# Mutating a minibinder against ribosomal-protein-alanine acetyltransferase

The surface this binder covers is built around one helix of ribosomal-protein-alanine acetyltransferase from Pseudomonadota, together with neighbouring strands and loops. It mixes tryptophans, alanines and valines with charged and polar residues. Every structure and binding outcome here comes from computation, and none has been measured.

Target sequence: MIEHTSWGDISEHALRQQVARYMPGGPDQRWALADAKDGLIGTIGLNGIDLLHGRAELAYDLDPHWQGQGLATHAARAVLDWGHAVRRLVRIQATVLDSNARSIAVLERLGMQREGLLHAYRRVRGQPRNFWMFAHLEGTATPPR

Starting binder, 82 residues: MSEEEKKEIVEKVLKELEEKLKEIKEKSKDTFEFFKKMEELAKEIVAEYLGEDEVEKFLEDGEIADMFANFMIKRAILFGLS

Structure prediction before any mutation:
Amino acid sequence: MIEHTSWGDISEHALRQQVARYMPGGPDQRWALADAKDGLIGTIGLNGIDLLHGRAELAYDLDPHWQGQGLATHAARAVLDWGHAVRRLVRIQATVLDSNARSIAVLERLGMQREGLLHAYRRVRGQPRNFWMFAHLEGTATPPR
Amino acid sequence: MSEEEKKEIVEKVLKELEEKLKEIKEKSKDTFEFFKKMEELAKEIVAEYLGEDEVEKFLEDGEIADMFANFMIKRAILFGLS
């Protein structure tokens, strides 16, 4: 799930502690991204890794300054390709707020396909909002008939 | 195998991967191929230490898998920033 995030609510120390890994063997694999000069940029990874069904959800939460600089695309490319190549995932999906043009552009540059609009999928600041479902399929997987 | 022996082998595998990193990047069309080549090399190196039949078990250990993932992801991102 990809959504807008307020960086003003997160201390630099709390974000730097997120460099510590998730529990080994859990369903999530996340990384903290940091710039040597400017410090912590955000996090990115795969949530809900399901090896039985070969799927996961791409999620990232990056400082808005960095989202427009190509970093989001580069980092997301690495995570996406790792998930397919190393974790053998067939499907990596993402949901993005329908008004989030920046994140939509990132997902499109990654070659993810827009599958549909999820009406009232999640509340944002108390109000139901629509999200686009995107997915990237690796290999020769054929959609179910 | 003790935790100390596992760590020693992981460190040796990661060192050898680092030595081949630029070559693998240059031979890879994209990040997907880069990860495939990195994984293939890691398996070859582990097989040299433990034998072919132990490779999958070793690399599927949760902590070991995480160490390899962190190594590969960091390098892919750093090389892809150009």
């Amino acid at each position: 799930m990809i959504e807008h995030t307020s960086w003003g609510d997160i201390s630099e120390h709390a974000l730097r502690q997120q460099v510590a890994r998730y529990m080994p063997g859990g369903p999530d694999q996340r990384w903290a991204l940091a710039d040597a000069k400017d410090g912590l940029i955000g996090t990115i990874g795969l949530n809900g890794i399901d090896l039985l069904h070969g799927r996961a959800e791409l999620a990232y939460d990056l400082d808005p300054h960095w989202q427009g600089q190509g970093l989001a695309t580069h980092a997301a490319r690495a995570v996406l390709d790792w998930g397919h190549a190393v974790r053998r995932l067939v499907r990596i999906q993402a949901t993005v707020l329908d008004s989030n043009a920046r994140s939509i552009a990132v997902l499109e540059r990654l070659g993810m396909q827009r599958e549909g609009l999820l009406h009232a999928y999640r509340r944002v600041r108390g109000q139901p909002r629509n999200f686009w479902m995107f997915a990237h399929l690796e290999g020769t997987a054929t959609p179910p008939r | 195998m003790s935790e100390e022996e596992k760590k020693e082998i992981v460190e040796k595998v990661l060192k050898e991967l680092e030595e081949k990193l630029k070559e693998i990047k240059e031979k890879s069309k994209d990040t997907f191929e880069f990860f495939k080549k990195m994984e293939e090399l890691a398996k070859e190196i582990v097989a040299e230490y433990l034998g072919e039949d132990e490779v999958e078990k070793f690399l599927e250990d949760g902590e070991i898998a995480d160490m390899f993932a962190n190594f590969m992801i960091k390098r892919a991102i750093l090389f892809g920033l150009s």

The binder meets the target with its second and fourth helices. Each round mutates the running best, initially the starting binder, and mutations carry forward only if they improve the prediction.

## Round 1: Phe35→Gly/Ile73→Thr

On binder helix 2, Phe35 lies against target Ala78, Asp81, Trp82 and Val86. On helix 4, Ile73 meets target Trp31, Val79 and Trp82. The model predicts greatly impaired binding for this pair.

The mutant cannot be placed reliably on the target. Stripping hydrophobic bulk from around target Trp82 is the likely cause, though the two effects cannot be separated.

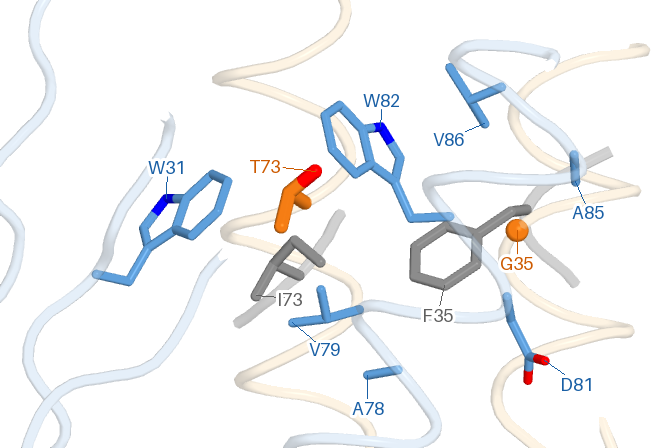
Phe35→Gly/Ile73→Thr, with old side chains in gray, new ones in orange and target residues, including Trp31 and Trp82, in blue. Dashes in these pictures mark polar contacts in a single prediction; the discussion ignores those that don't recur across predictions.

## Round 2: Thr31→His/Phe32→His

Both helix 2 residues touch target Asp81. Phe32 also makes a backbone hydrogen bond to it and covers target His84 and Ala85. The model suggests that these mutations leave affinity far lower than before.

His31 touches target Ala78 and Asp81, but His32 keeps only Ala85, and binder Asn70 loses its hydrogen bond to target Trp31. The polar rings probably seat the helix poorly.

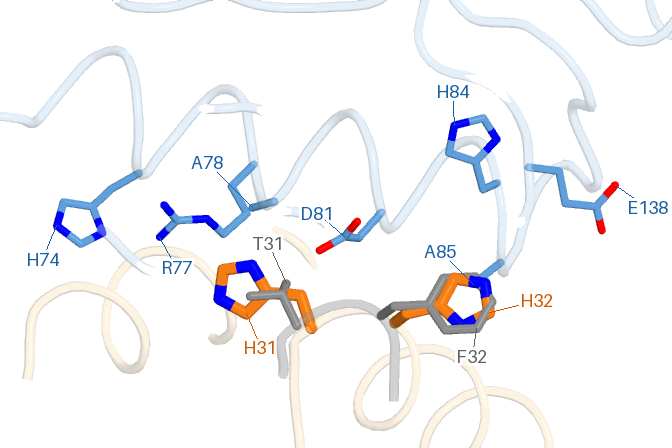
Thr31→His/Phe32→His with target Ala78, Asp81, His84 and Ala85.

## Round 3: Ile77→Phe

Ile77, on helix 4, rests on target Ala75. The mutant is expected to bind less avidly than the running best.

Phe77 adds target Leu33 and Ala78 and a backbone hydrogen bond to His74, while binder Asp66 gains a hydrogen bond to target Gln29. These gains do not explain the decline.

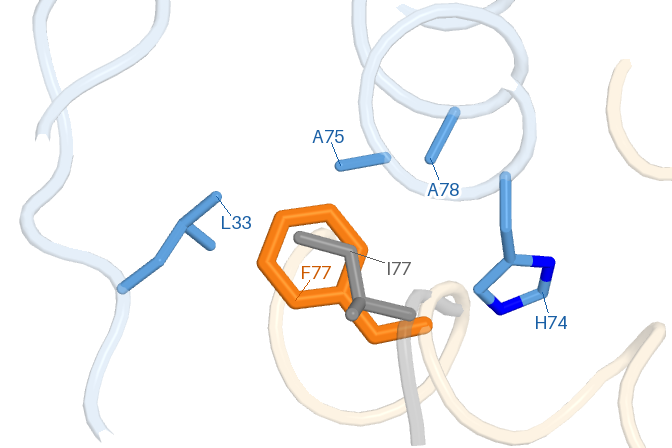
Ile77→Phe with target Leu33, His74, Ala75 and Ala78.

## Round 4: Thr31→Val/Asp66→Leu

Thr31 touches target Asp81, and Asp66 on helix 4 forms a salt bridge with target Arg21. With these mutations, the modelled binder appears to bind much less tightly.

No dependable binding arrangement emerges. Putting hydrophobic groups beside charged target residues may be costly, but either mutation could be responsible.

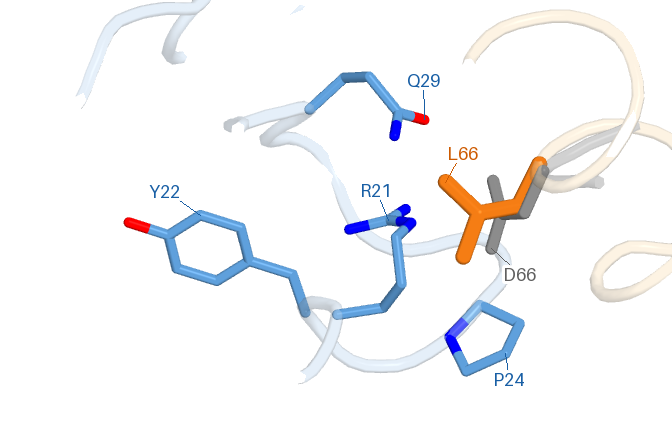
Asp66→Leu, overlaid on the earlier pose, with target Arg21 and Gln29.

## Round 5: Ser82→Tyr

Ser82, the binder's last residue, only grazes target His74. The mutation makes predicted binding weaker.

The tyrosine merely brushes target Arg77, and binder Phe35 loses touch with target Val86. The ring seems to add bulk without finding a useful surface.

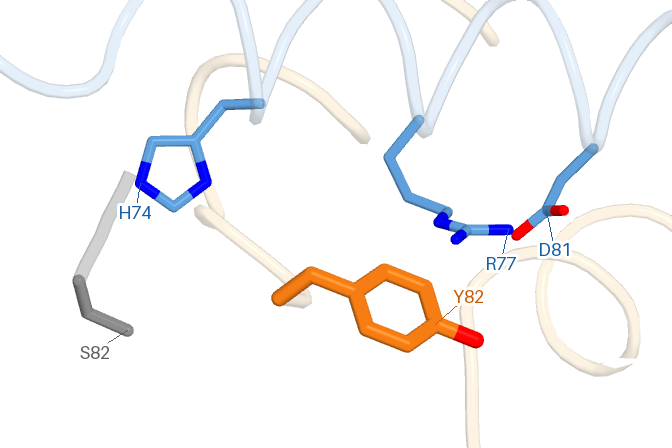
Ser82→Tyr, with the old binder overlaid on the new pose, near target His74, Arg77 and Asp81.

## Round 6: Lys36→Phe

Lys36, on helix 2, leans on target Ala85. The computed result is severely impaired binding.

Phe36 reaches target Pro143 instead and the binder shifts, bringing its Asp66 against target Pro24 and its Leu81 against target Leu71. The ring may steer the binder into a less favorable position.

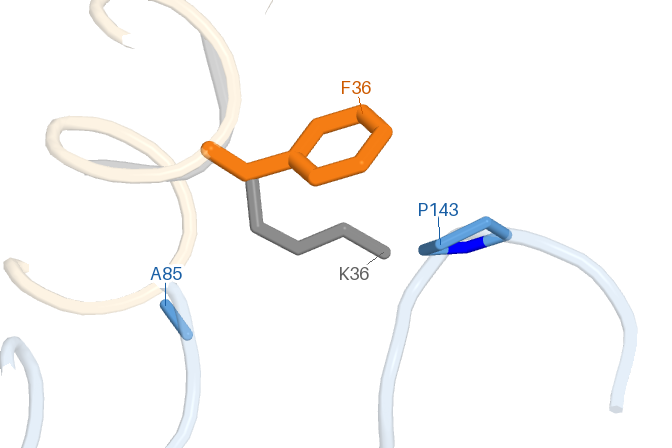
Lys36→Phe with target Ala85 and Pro143.

## Round 7: Glu39→His/Asp66→Ser

Glu39, on helix 2, forms a salt bridge with target Arg88, as Asp66 does with target Arg21. The model suggests that affinity ends up lower than before.

His39 touches target Val86, which binder Phe35 no longer reaches, and Ser66 hydrogen-bonds to target Gln29. Removing two negative charges near arginines plausibly outweighs the new contacts.

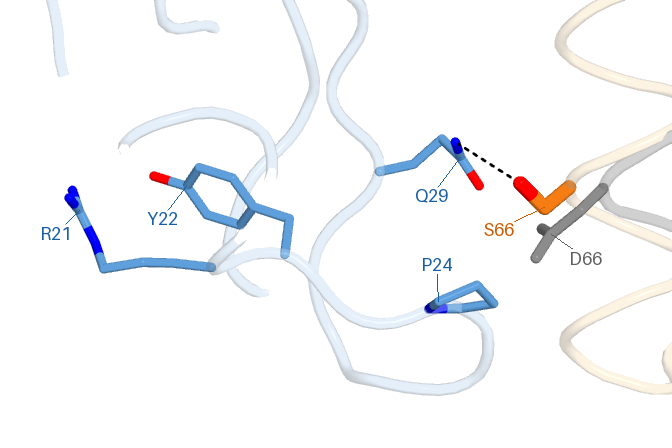
Asp66→Ser with target Arg21, Tyr22, Pro24 and Gln29.

## Round 8: Glu39→Lys/Leu81→Phe

Glu39 pairs with target Arg88, while Leu81, at the end of helix 4, skims target His74. By prediction, this mutant should bind less avidly than the running best.

Lys39 contacts target Val86 and hydrogen-bonds to its backbone, but also sits near the positive Arg88. Phe81 still hardly reaches the target. Repulsion is a reasonable suspect, although the lysine is not tested alone.

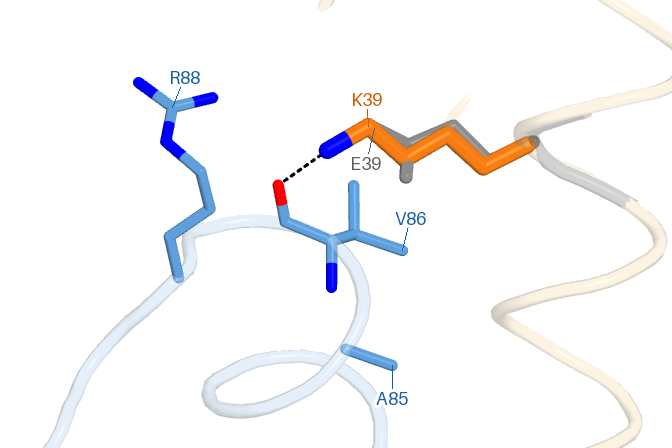
Glu39→Lys, with the old binder overlaid on the new pose, near target Val86 and Arg88.

## Round 9: Phe35→Ala/Ile77→Ala

Phe35 covers the patch around target Trp82, and Ile77 covers target Ala75. With both shortened, the binder appears in the model to bind far less tightly.

It finds no convincing placement. As in round 1, a small residue at binder position 35 accompanies a second hydrophobic loss, probably leaving too little surface to bury.

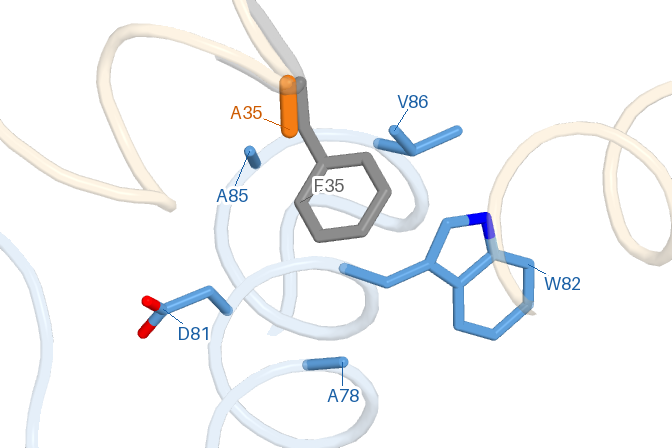
Phe35→Ala, overlaid on the earlier pose, with target Ala78, Asp81, Trp82 and Val86.

## Round 10: Phe32→Ala

Phe32 spans target Asp81, His84 and Ala85. The model reports sharply impaired binding for this mutation.

Ala32 touches only target Asp81 and lacks the backbone hydrogen bond. This suggests that the ring both supplies packing and holds the backbone in place.

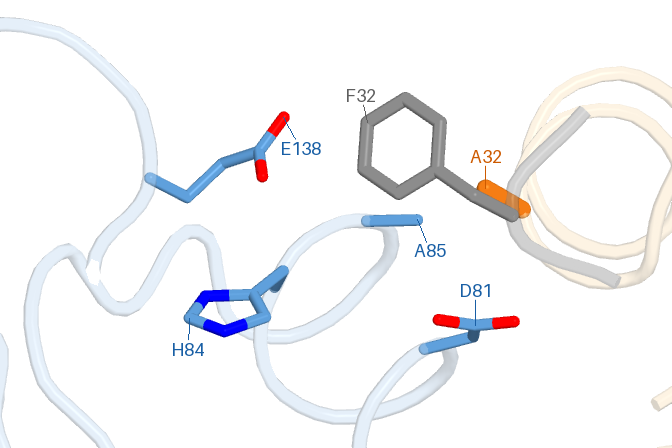
Phe32→Ala with target Asp81, His84 and Ala85.

## Round 11: Phe32→Arg

Here the ring over target Asp81, His84 and Ala85 gives way to a long, charged chain. The model puts affinity lower than before, though the drop is smaller than with alanine.

Arg32 keeps the backbone hydrogen bond and the contacts with target Asp81 and His84, adds a salt bridge to Glu138, and loses Ala85. A flexible chain seems only a partial substitute for a flat ring.

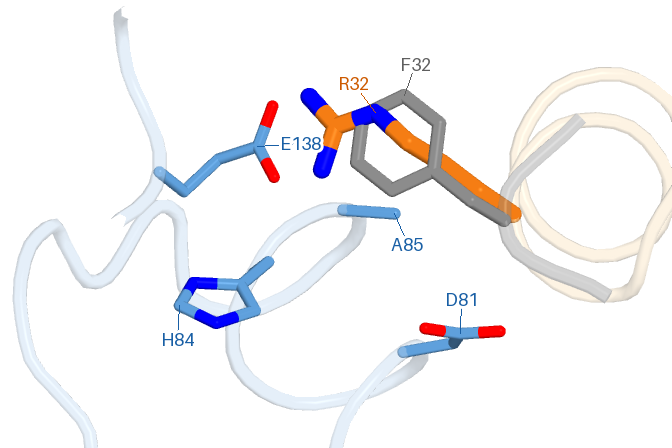
Phe32→Arg with target Asp81, His84 and Glu138.

## Round 12: Phe32→Tyr/Gly62→Pro

Phe32 lies across target Asp81, His84 and Ala85, whereas Gly62 on helix 4 has no lasting target contact. The mutant is predicted to bind more avidly than the running best, so both mutations carry forward.

Tyr32 preserves the phenylalanine's contacts, and Pro62 settles against target Pro24 and Gly25. Binder Asp66 gains a hydrogen bond to target Gln29, and binder Leu81 meets target Leu71. Proline may add packing and stiffen the backbone, but neither mutation can be credited alone.

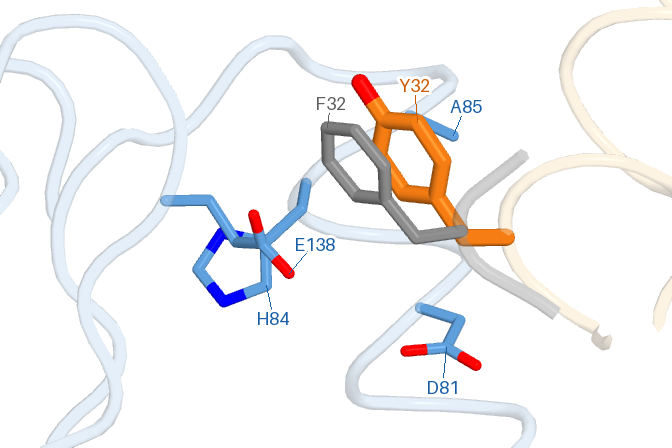
Phe32→Tyr with target Asp81, His84 and Ala85.

## Round 13: Ala69→Ile

Ala69, on helix 4, sits against target Trp82. With isoleucine, the modelled binder appears to hold the target much less tightly.

Ile69 touches both target Trp31 and Trp82, but binder Ile73 loses target Ala78 and Val79. The larger, branched side chain probably props the helix away from the surface.

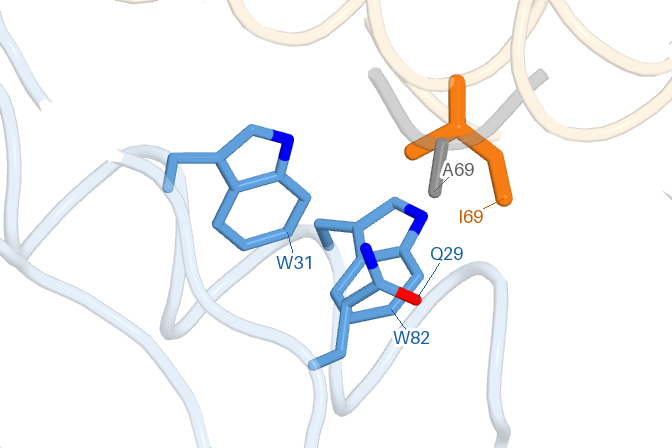
Ala69→Ile with target Gln29, Trp31 and Trp82.

## Round 14: Asp30→Asn

Asp30 occupies the loop before helix 2 and has no consistent partner on the target. The mutation leaves predicted binding about the same and is not kept.

Asn30 also stays clear of the target, so this charge seems to matter little.

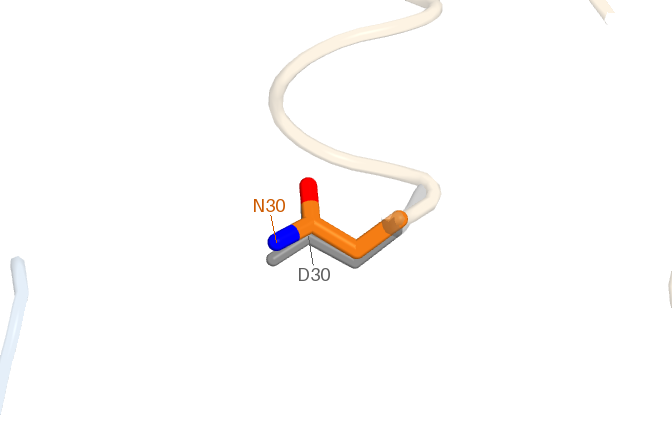
Asp30→Asn, with no target residue near enough to draw.

## Round 15: Phe79→Tyr

Phe79, on helix 4, makes no persistent target contact. The model returns essentially unaltered binding, and the running best stands.

Tyr79 finds no steady partner either. Binder Ile73 loses target Ala78, which suggests that this loss alone does not explain round 13.

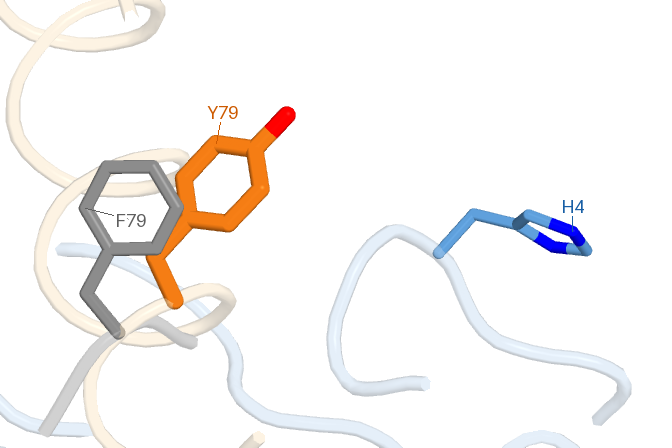
Phe79→Tyr with target His4.

## Round 16: Phe35→Ile

Phe35 contacts target Ala78, Asp81, Trp82 and Val86. The model suggests that isoleucine leaves affinity higher than before, and the mutation is kept.

Ile35 touches only target Asp81 and Trp82, while binder Ala76 now reaches target Ala78. Binder Lys36 moves away from target Ala85 and the like-charged Arg88, and binder Leu81 leaves target Leu71. Isoleucine may let the helices settle better while retaining hydrophobic bulk that glycine and alanine lack.

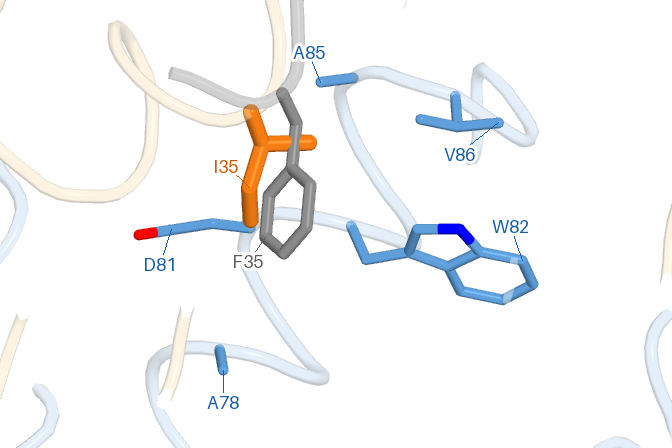
Phe35→Ile with target Ala78, Asp81, Trp82 and Val86.

## The resulting design

The overall best is Phe32→Tyr/Phe35→Ile/Gly62→Pro. Its interface is confidently modelled, and its predicted binding is far better than the starting binder's.

Final sequence: MSEEEKKEIVEKVLKELEEKLKEIKEKSKDTYEFIKKMEELAKEIVAEYLGEDEVEKFLEDPEIADMFANFMIKRAILFGLS

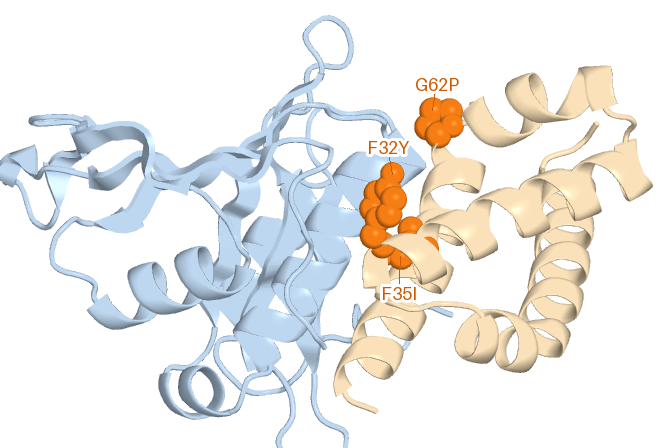
The final complex, with the target in pale blue, the binder in pale orange and the mutated side chains as orange spheres.

## What this target wants from a binder

On binder helix 2, the predictions favor phenylalanine or tyrosine at position 32, lying across target Asp81, His84 and Ala85. Position 35 calls for a substantial hydrophobic side chain against target Trp82, with isoleucine the best of those tried.

On helix 4, they favor a small residue at 69 and retaining isoleucine at 73 and 77, over target Trp31, Ala75, Val79 and Trp82. The best design also sets Pro62 against the target's Pro24 loop, with hydrogen bonds from Asp66 to target Gln29 and from Asn70 to target Trp31.

The predictions discourage bulky replacements at binder positions 36, 69, 77 and 82, even when these add contacts, as well as very small residues at 32 and probably 35. Keeping binder Glu39 and Asp66 also looks prudent, though both are changed only in double mutants and neither retains its original salt bridge in the final model.